Target, a helix-turn-helix domain-containing protein from Aquiflexum: MEQEHVDLKSKQMKVGPIDGFIRSIRNDPRICISHIGLFTVLYHQQLEYGGQAPFPISRDEIMEAAKISSTATYFKILNQLADYGYIRYMPTYNRMKNSKVQII

Starting binder, a nanobody numbered sequentially along its chain: QVQLQESGGGLVQAGGSLRLSCAASGSTPIFHRRDWDRQAPGKQRELVATINIFGNTYYADSVKGRFTISRDNAKNTVYLQMNSLKPEDTAVYYCNAMYIDAGGFYDFYWGQGTQVTVSS

Computed backbone of the complex, before any changes:
């Protein structure tokens, strides 16, 4: 049997957050353009906080940046990203604190 | 250096069962996600099952109810229990792991694959 030329170092790959997300959703049929758009805005927000994880989010600010006009649509997509395992969403019901997101 | 090793493949008759294993060795992190993919000859690679760091799972429609992904963190191993096997399940099965480091970089790892052949 021919031994496949396998470089064990080639059995891994390290990429940045956008490329990593795109690769991570490659075979997930539940992900659509809206999820990709919202993820991109969330990643930008993380950069605004110096790469902090988790990082705070404001609904109105994220909706404005993502061009989402409906709060129902915003929460649907956000909760789907969390349910599908691409983010951890940590909501707050205390108006003195921001909700937080961690990209996973 | 992380290495993934699949095992448990082989030849089985339709209706039978197999359990695949994928052990991770080396200086392994706690992976954010472990996957099983498969690729049949002449076909695109497809996701079969996923388990994330919180234990949440996802299954492709074609295997849902027949396959179960699980993990043993003490052995750093993920399993795919495949029941009620059909000839269309014949493929090379690959295990994958994903880790996101503190800088937000994604580390993807994959194994060499293990052949599963289901005879009619």
């Amino acid at each position: 049997m021919e031994q496949e030329h396998v470089d064990l170092k080639s059995k891994q790959m390290k990429v940045g957050p956008i490329d990593g997300f795109i690769r991570s959703i490659r075979n997930d049929p539940r992900i659509c353009i809206s999820h990709i758009g919202l993820f991109t805005v969330l990643y930008h927000q993380q950069l605004e906080y110096g790469g902090q994880a988790p990082f705070p989010i404001s609904r109105d600010e994220i909706m404005e940046a993502a061009k989402i006009s409906s709060t129902a649509t915003y929460f649907k997509i956000l909760n789907q990203l969390a349910d599908y395992g691409y983010i951890r969403y940590m909501p707050t019901y205390n108006r003195m604190k921001n909700s937080k997101v961690q990209i996973i | 250096q992380v290495q993934l090793q699949e095992s448990g493949g082989g030849l089985v008759q339709a209706g039978g069962s197999l359990r695949l294993s994928c052990a991770a060795s080396g200086s392994t992190p706690i992976f954010h996600r472990r996957d099983w993919d498969r690729q049949a000859p002449g076909k695109q690679r497809e996701l079969v099952a996923t388990i994330n760091i919180f234990g949440n799972t996802y299954y492709a429609d074609s295997v849902k109810g027949r396959f179960t992904i699980s993990r043993d963190n003490a052995k750093n191993t993920v399993y795919l229990q495949m029941n009620s096997l059909k000839p269309e399940d014949t493929a090379v099965y690959y295990c994958n792991a994903m880790y996101i480091d503190a800088g937000g970089f994604y580390d993807f790892y994959w194994g060499q694959g293990t052949q599963v052949t289901v005879s009619s």

The site combined a target strand (Lys11 to Val15), the following helix (Pro17 to Ser24) and a patch around Arg88 and the terminal Ile104. The binder's CDR3 and adjoining framework paired with the strand through backbone hydrogen bonds, while residues from each CDR reached Ile104. All structures and binding effects described here were computed, not measured. Each trial was compared with the reference, the best design up to that point.

The first trial, I100A, shortened a CDR3 side chain that rested against target Ile104. Predicted binding deteriorated sharply relative to the reference. No reliable pose emerged, suggesting that a methyl group was too small to sustain this hydrophobic contact.

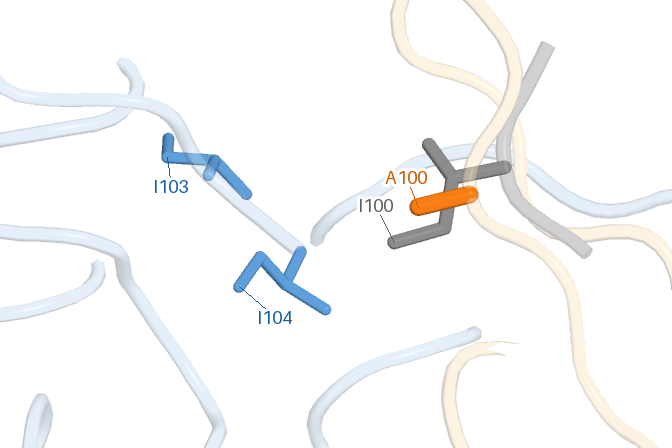
I100A near target Ile103 and Ile104, with the old side chain gray, the new one orange and target residues blue. Here and below, any dashes link polar atoms that lie close in one sampled model; the text counts only contacts that most of the models share.

N52T altered a CDR2 residue that only grazed target Gly85. The model suggested little effect on recognition. Threonine packed on Gly85, while binder Arg33 left target Ser24 for Tyr86, so gains and losses may have balanced.

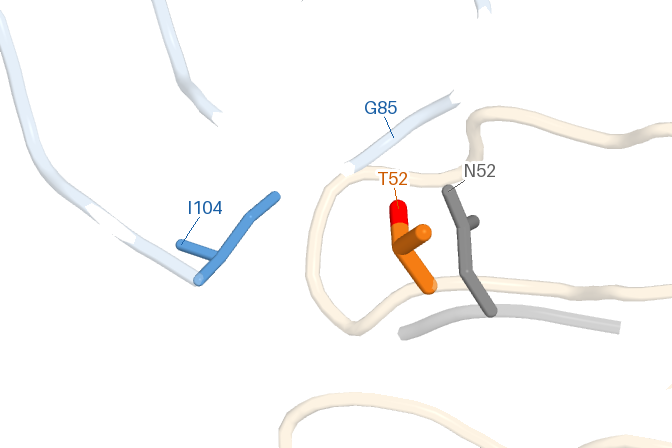
N52T beside target Gly85 and Ile104.

Y106K replaced a CDR3 tyrosine that lay on target Pro17, Gly20 and Phe21 and made a backbone hydrogen bond with Val15. It greatly lowered predicted affinity. The complex could not be modelled confidently, probably because a flexible, charged chain suited this nonpolar surface poorly.

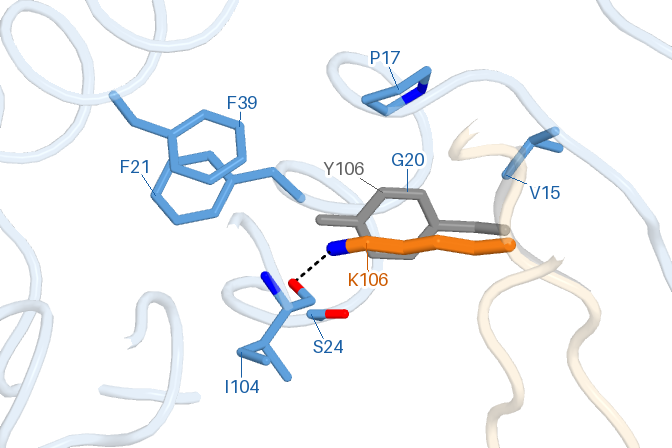
Y106K near target Val15, Pro17, Gly20 and Phe21.

Next came Y109F, which removed the hydroxyl from a CDR3 ring touching target Gln12. It left computed binding about the same. Phenylalanine kept the contact, so the hydroxyl appeared dispensable.

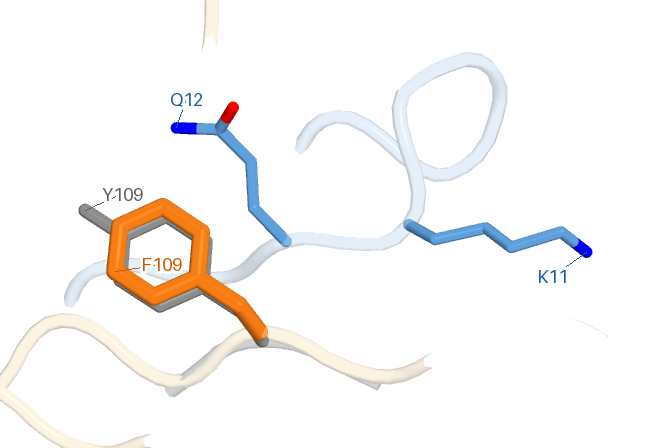
Y109F beside target Lys11 and Gln12.

Y106W enlarged the ring lying on target Pro17, Gly20 and Phe21. Predicted binding stayed level. Tryptophan preserved the tyrosine's contacts, reached Ser24 and Ile104, and hydrogen-bonded to the Pro17 backbone. The surface evidently had room for a larger aromatic, but the extra contacts brought no clear benefit.

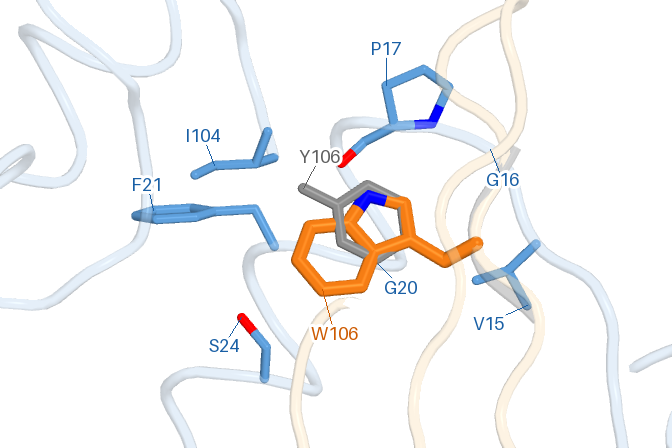
Y106W among target Pro17, Gly20, Phe21, Ser24 and Ile104.

Y106E put an acid in place of the same helix-facing tyrosine. Its computed effect was strongly unfavorable. As with lysine, no dependable pose was found, suggesting that neither charge could substitute for the ring.

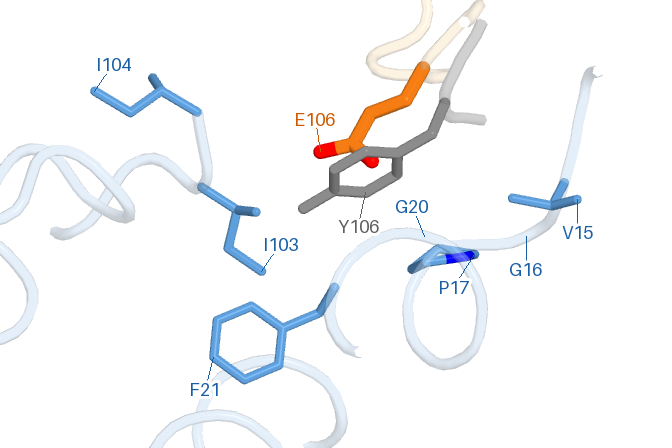
Y106E laid onto the reference pose, near target Val15, Pro17, Gly20 and Phe21.

Y106F kept that ring over target Pro17, Gly20 and Phe21 but removed its hydroxyl. Predicted binding remained essentially unchanged. Phenylalanine held the original contacts and added Ser24, implying that the aromatic face mattered more than the polar tip.

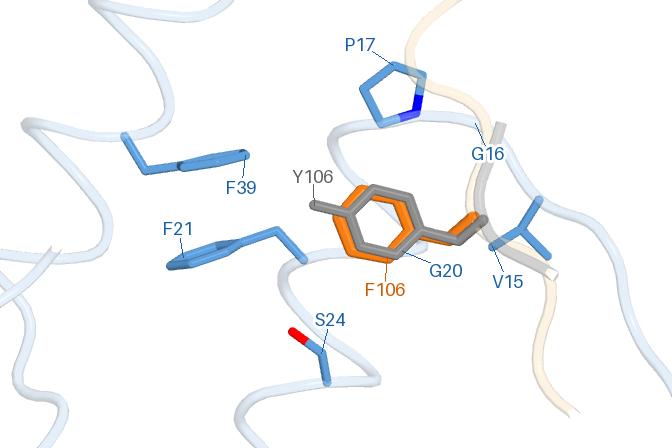
Y106F near target Pro17, Gly20, Phe21 and Ser24.

M98I introduced branching at a CDR3 methionine that scarcely reached target Ser24 and Ile104. The model indicated no appreciable effect on recognition. Isoleucine merely brushed Ser24, apparently leaving the gap unfilled.

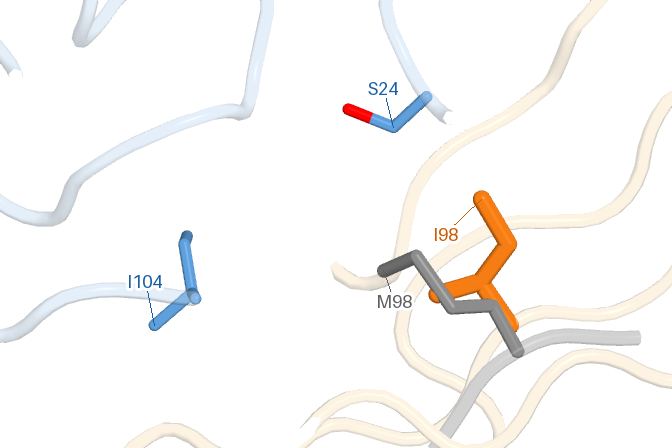
M98I with target Ser24 and Ile104.

D107W exchanged a CDR3 aspartate, packed against target Lys14, for a large aromatic. It raised predicted affinity, and the variant became the reference. Tryptophan also packed on Lys14, and binder Ile100 gained contact with target Ile103, although binder Asp101 lost its salt bridge to Lys14. A lysine has a long hydrocarbon stem, and covering it with a broad ring may have been worth more than nearby negative charge.

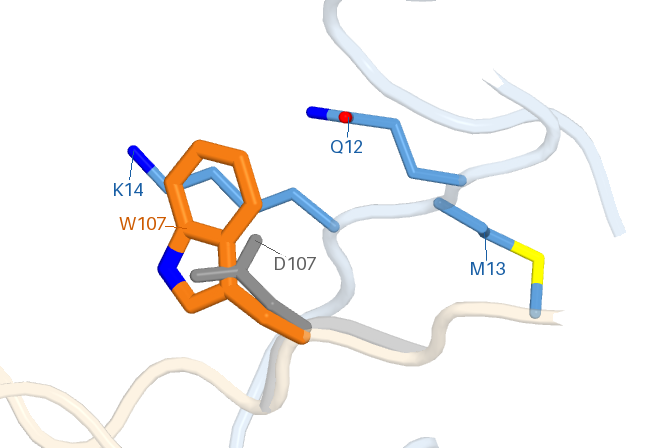
D107W beside target Gln12, Met13 and Lys14.

On this new background, M98Y replaced the methionine that just skimmed target Ser24 and Ile104. It improved computed binding and was carried forward. Tyrosine packed on both residues and hydrogen-bonded to the Ile104 backbone, while binder Arg33 and Asn52 gained hydrogen bonds to target Tyr86 and the Gly85 backbone, respectively. The long, rigid, polar-tipped side chain probably bridged a space that methionine and isoleucine had left open.

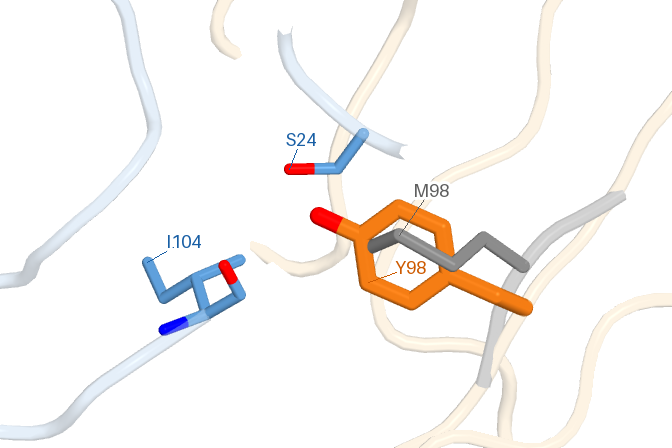
M98Y with target Ser24 and Ile104.

Y106P substituted proline for the tyrosine that covered the target helix and paired with Val15. Predicted binding dropped steeply. No credible pose remained. Proline lacks both an aromatic face and a backbone NH, so it may have disrupted strand pairing as well as packing.

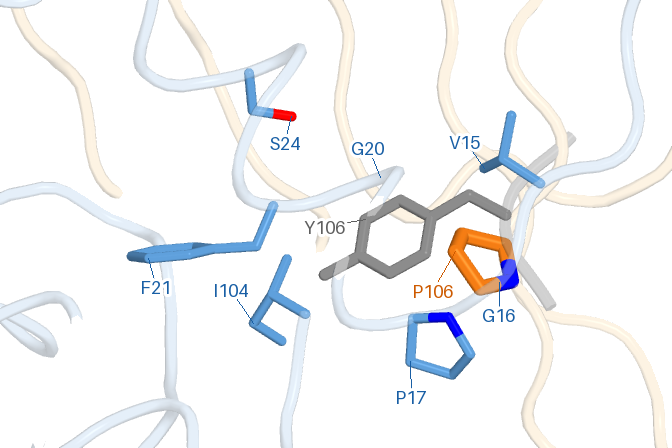
Y106P near target Val15, Pro17, Gly20 and Phe21.

F105W enlarged a CDR3 ring that touched target Lys14, Val15 and Gly16. Its computed effect was neutral. Tryptophan kept these contacts, extended to target Glu2, Gln3 and Glu4, and hydrogen-bonded to Glu2. Binder Asp101 now lay near Glu2 as well, and repulsion between the acids may have offset any gain.

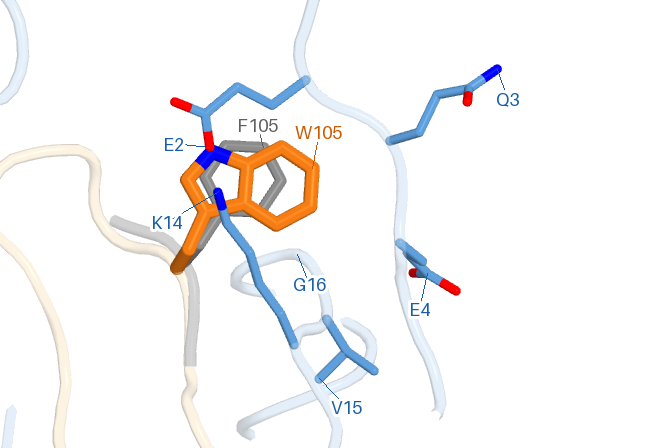
F105W near target Glu2 to Glu4 and Lys14 to Gly16.

Y106M placed an uncharged, flexible chain where tyrosine met target Pro17, Gly20 and Phe21. Predicted binding deteriorated markedly. Methionine retained the Val15 backbone bond and touched Gly20, but lost Pro17 and Phe21. Hydrophobicity alone thus seemed insufficient. Glycine has no side chain and leaves a flat spot on a helix, which could explain why only aromatics were tolerated here.

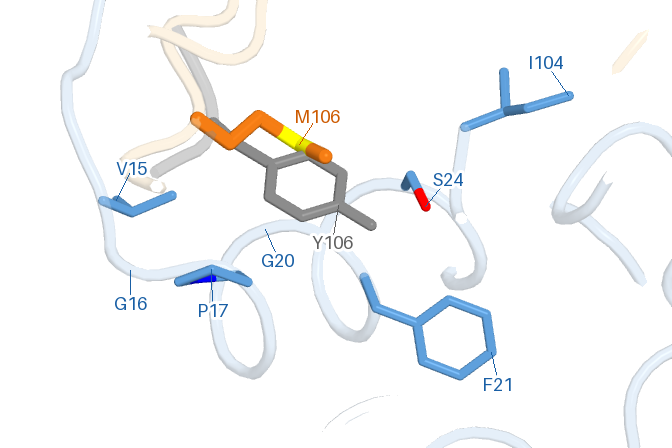
Y106M near target Val15, Pro17, Gly20 and Phe21.

F54L trimmed a CDR2 residue that contacted target Arg88 and Ile104. The model suggested enhanced recognition, and this variant became the reference. Leucine stayed on Arg88 but no longer reached Ile104, which binder Ile53 now touched. The smaller side chain may have let the loop settle better, though the contacts alone did not explain the gain.

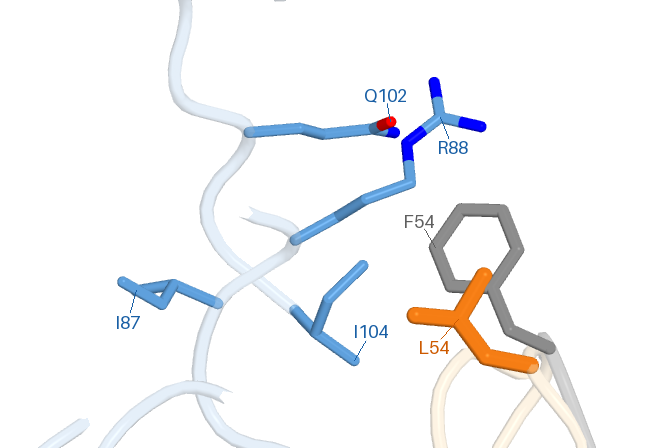
F54L near target Ile87, Arg88, Gln102 and Ile104.

R33S shortened a CDR1 arginine that hydrogen-bonded to target Tyr86 and the Ser24 backbone. It severely reduced predicted affinity. Serine made no lasting contact, and binder Asn52 and Leu54 lost their packing on target Ile104 and Arg88, respectively. Arginine's reach probably helped hold the neighboring CDR2 against the target.

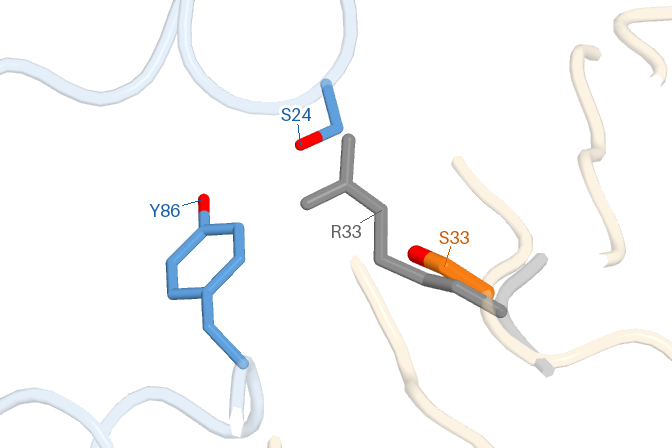
R33S with target Ser24 and Tyr86.

F108L changed a CDR3 residue that packed on target Met13, Val15, Gly20 and Arg23 and paired with the Met13 backbone. It worsened computed binding. Leucine kept the backbone bond and most of the packing but lost Gly20, and binder Asn52 slipped off target Ile104. The ring seemed necessary to span the space between strand and helix fully.

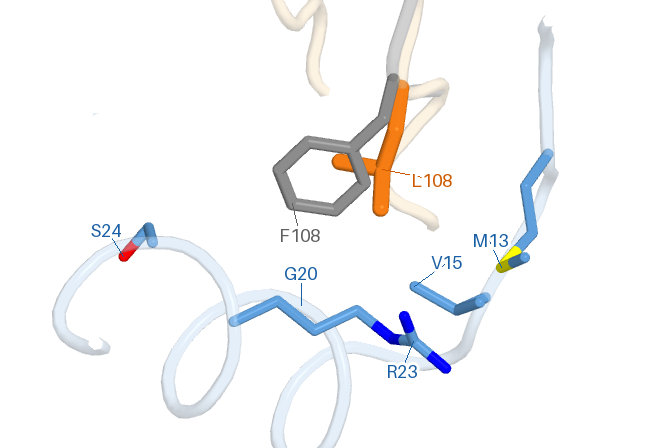
F108L among target Met13, Val15, Gly20, Arg23 and Ser24.

The best design carried F54L/M98Y/D107W and was predicted to bind far better than the starting nanobody, with a confidently modelled interface.

Final sequence: QVQLQESGGGLVQAGGSLRLSCAASGSTPIFHRRDWDRQAPGKQRELVATINILGNTYYADSVKGRFTISRDNAKNTVYLQMNSLKPEDTAVYYCNAYYIDAGGFYWFYWGQGTQVTVSS

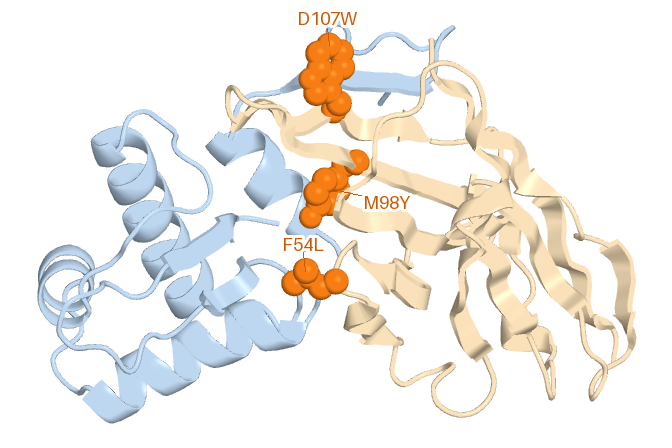
The final complex, with the target pale blue, the binder pale orange and the changed side chains as orange spheres.

The predictions favored a binder that paired its backbone with target Lys11, Met13 and Val15 and laid aromatic rings across the adjacent surface. Binder position 106 needed an aromatic over target Pro17, Gly20 and Phe21, with Tyr, Phe and Trp all serving. Position 108 preferred Phe to Leu between strand and helix, and position 107 preferred Trp to Asp against target Lys14. Around target Ile104, the favored binder residues were a bulky hydrophobic Ile100 and a hydrogen-bonding Tyr98, with Leu54 against target Arg88. Binder Arg33 supplied a long hydrogen-bond donor toward target Ser24 and Tyr86.

The changes to avoid, by these predictions, were charged residues, proline or methionine at binder position 106, and smaller side chains at 33, 100 and 108. Positions 52, 105 and 109 tolerated conservative changes, and added contacts did not by themselves mean better predicted binding.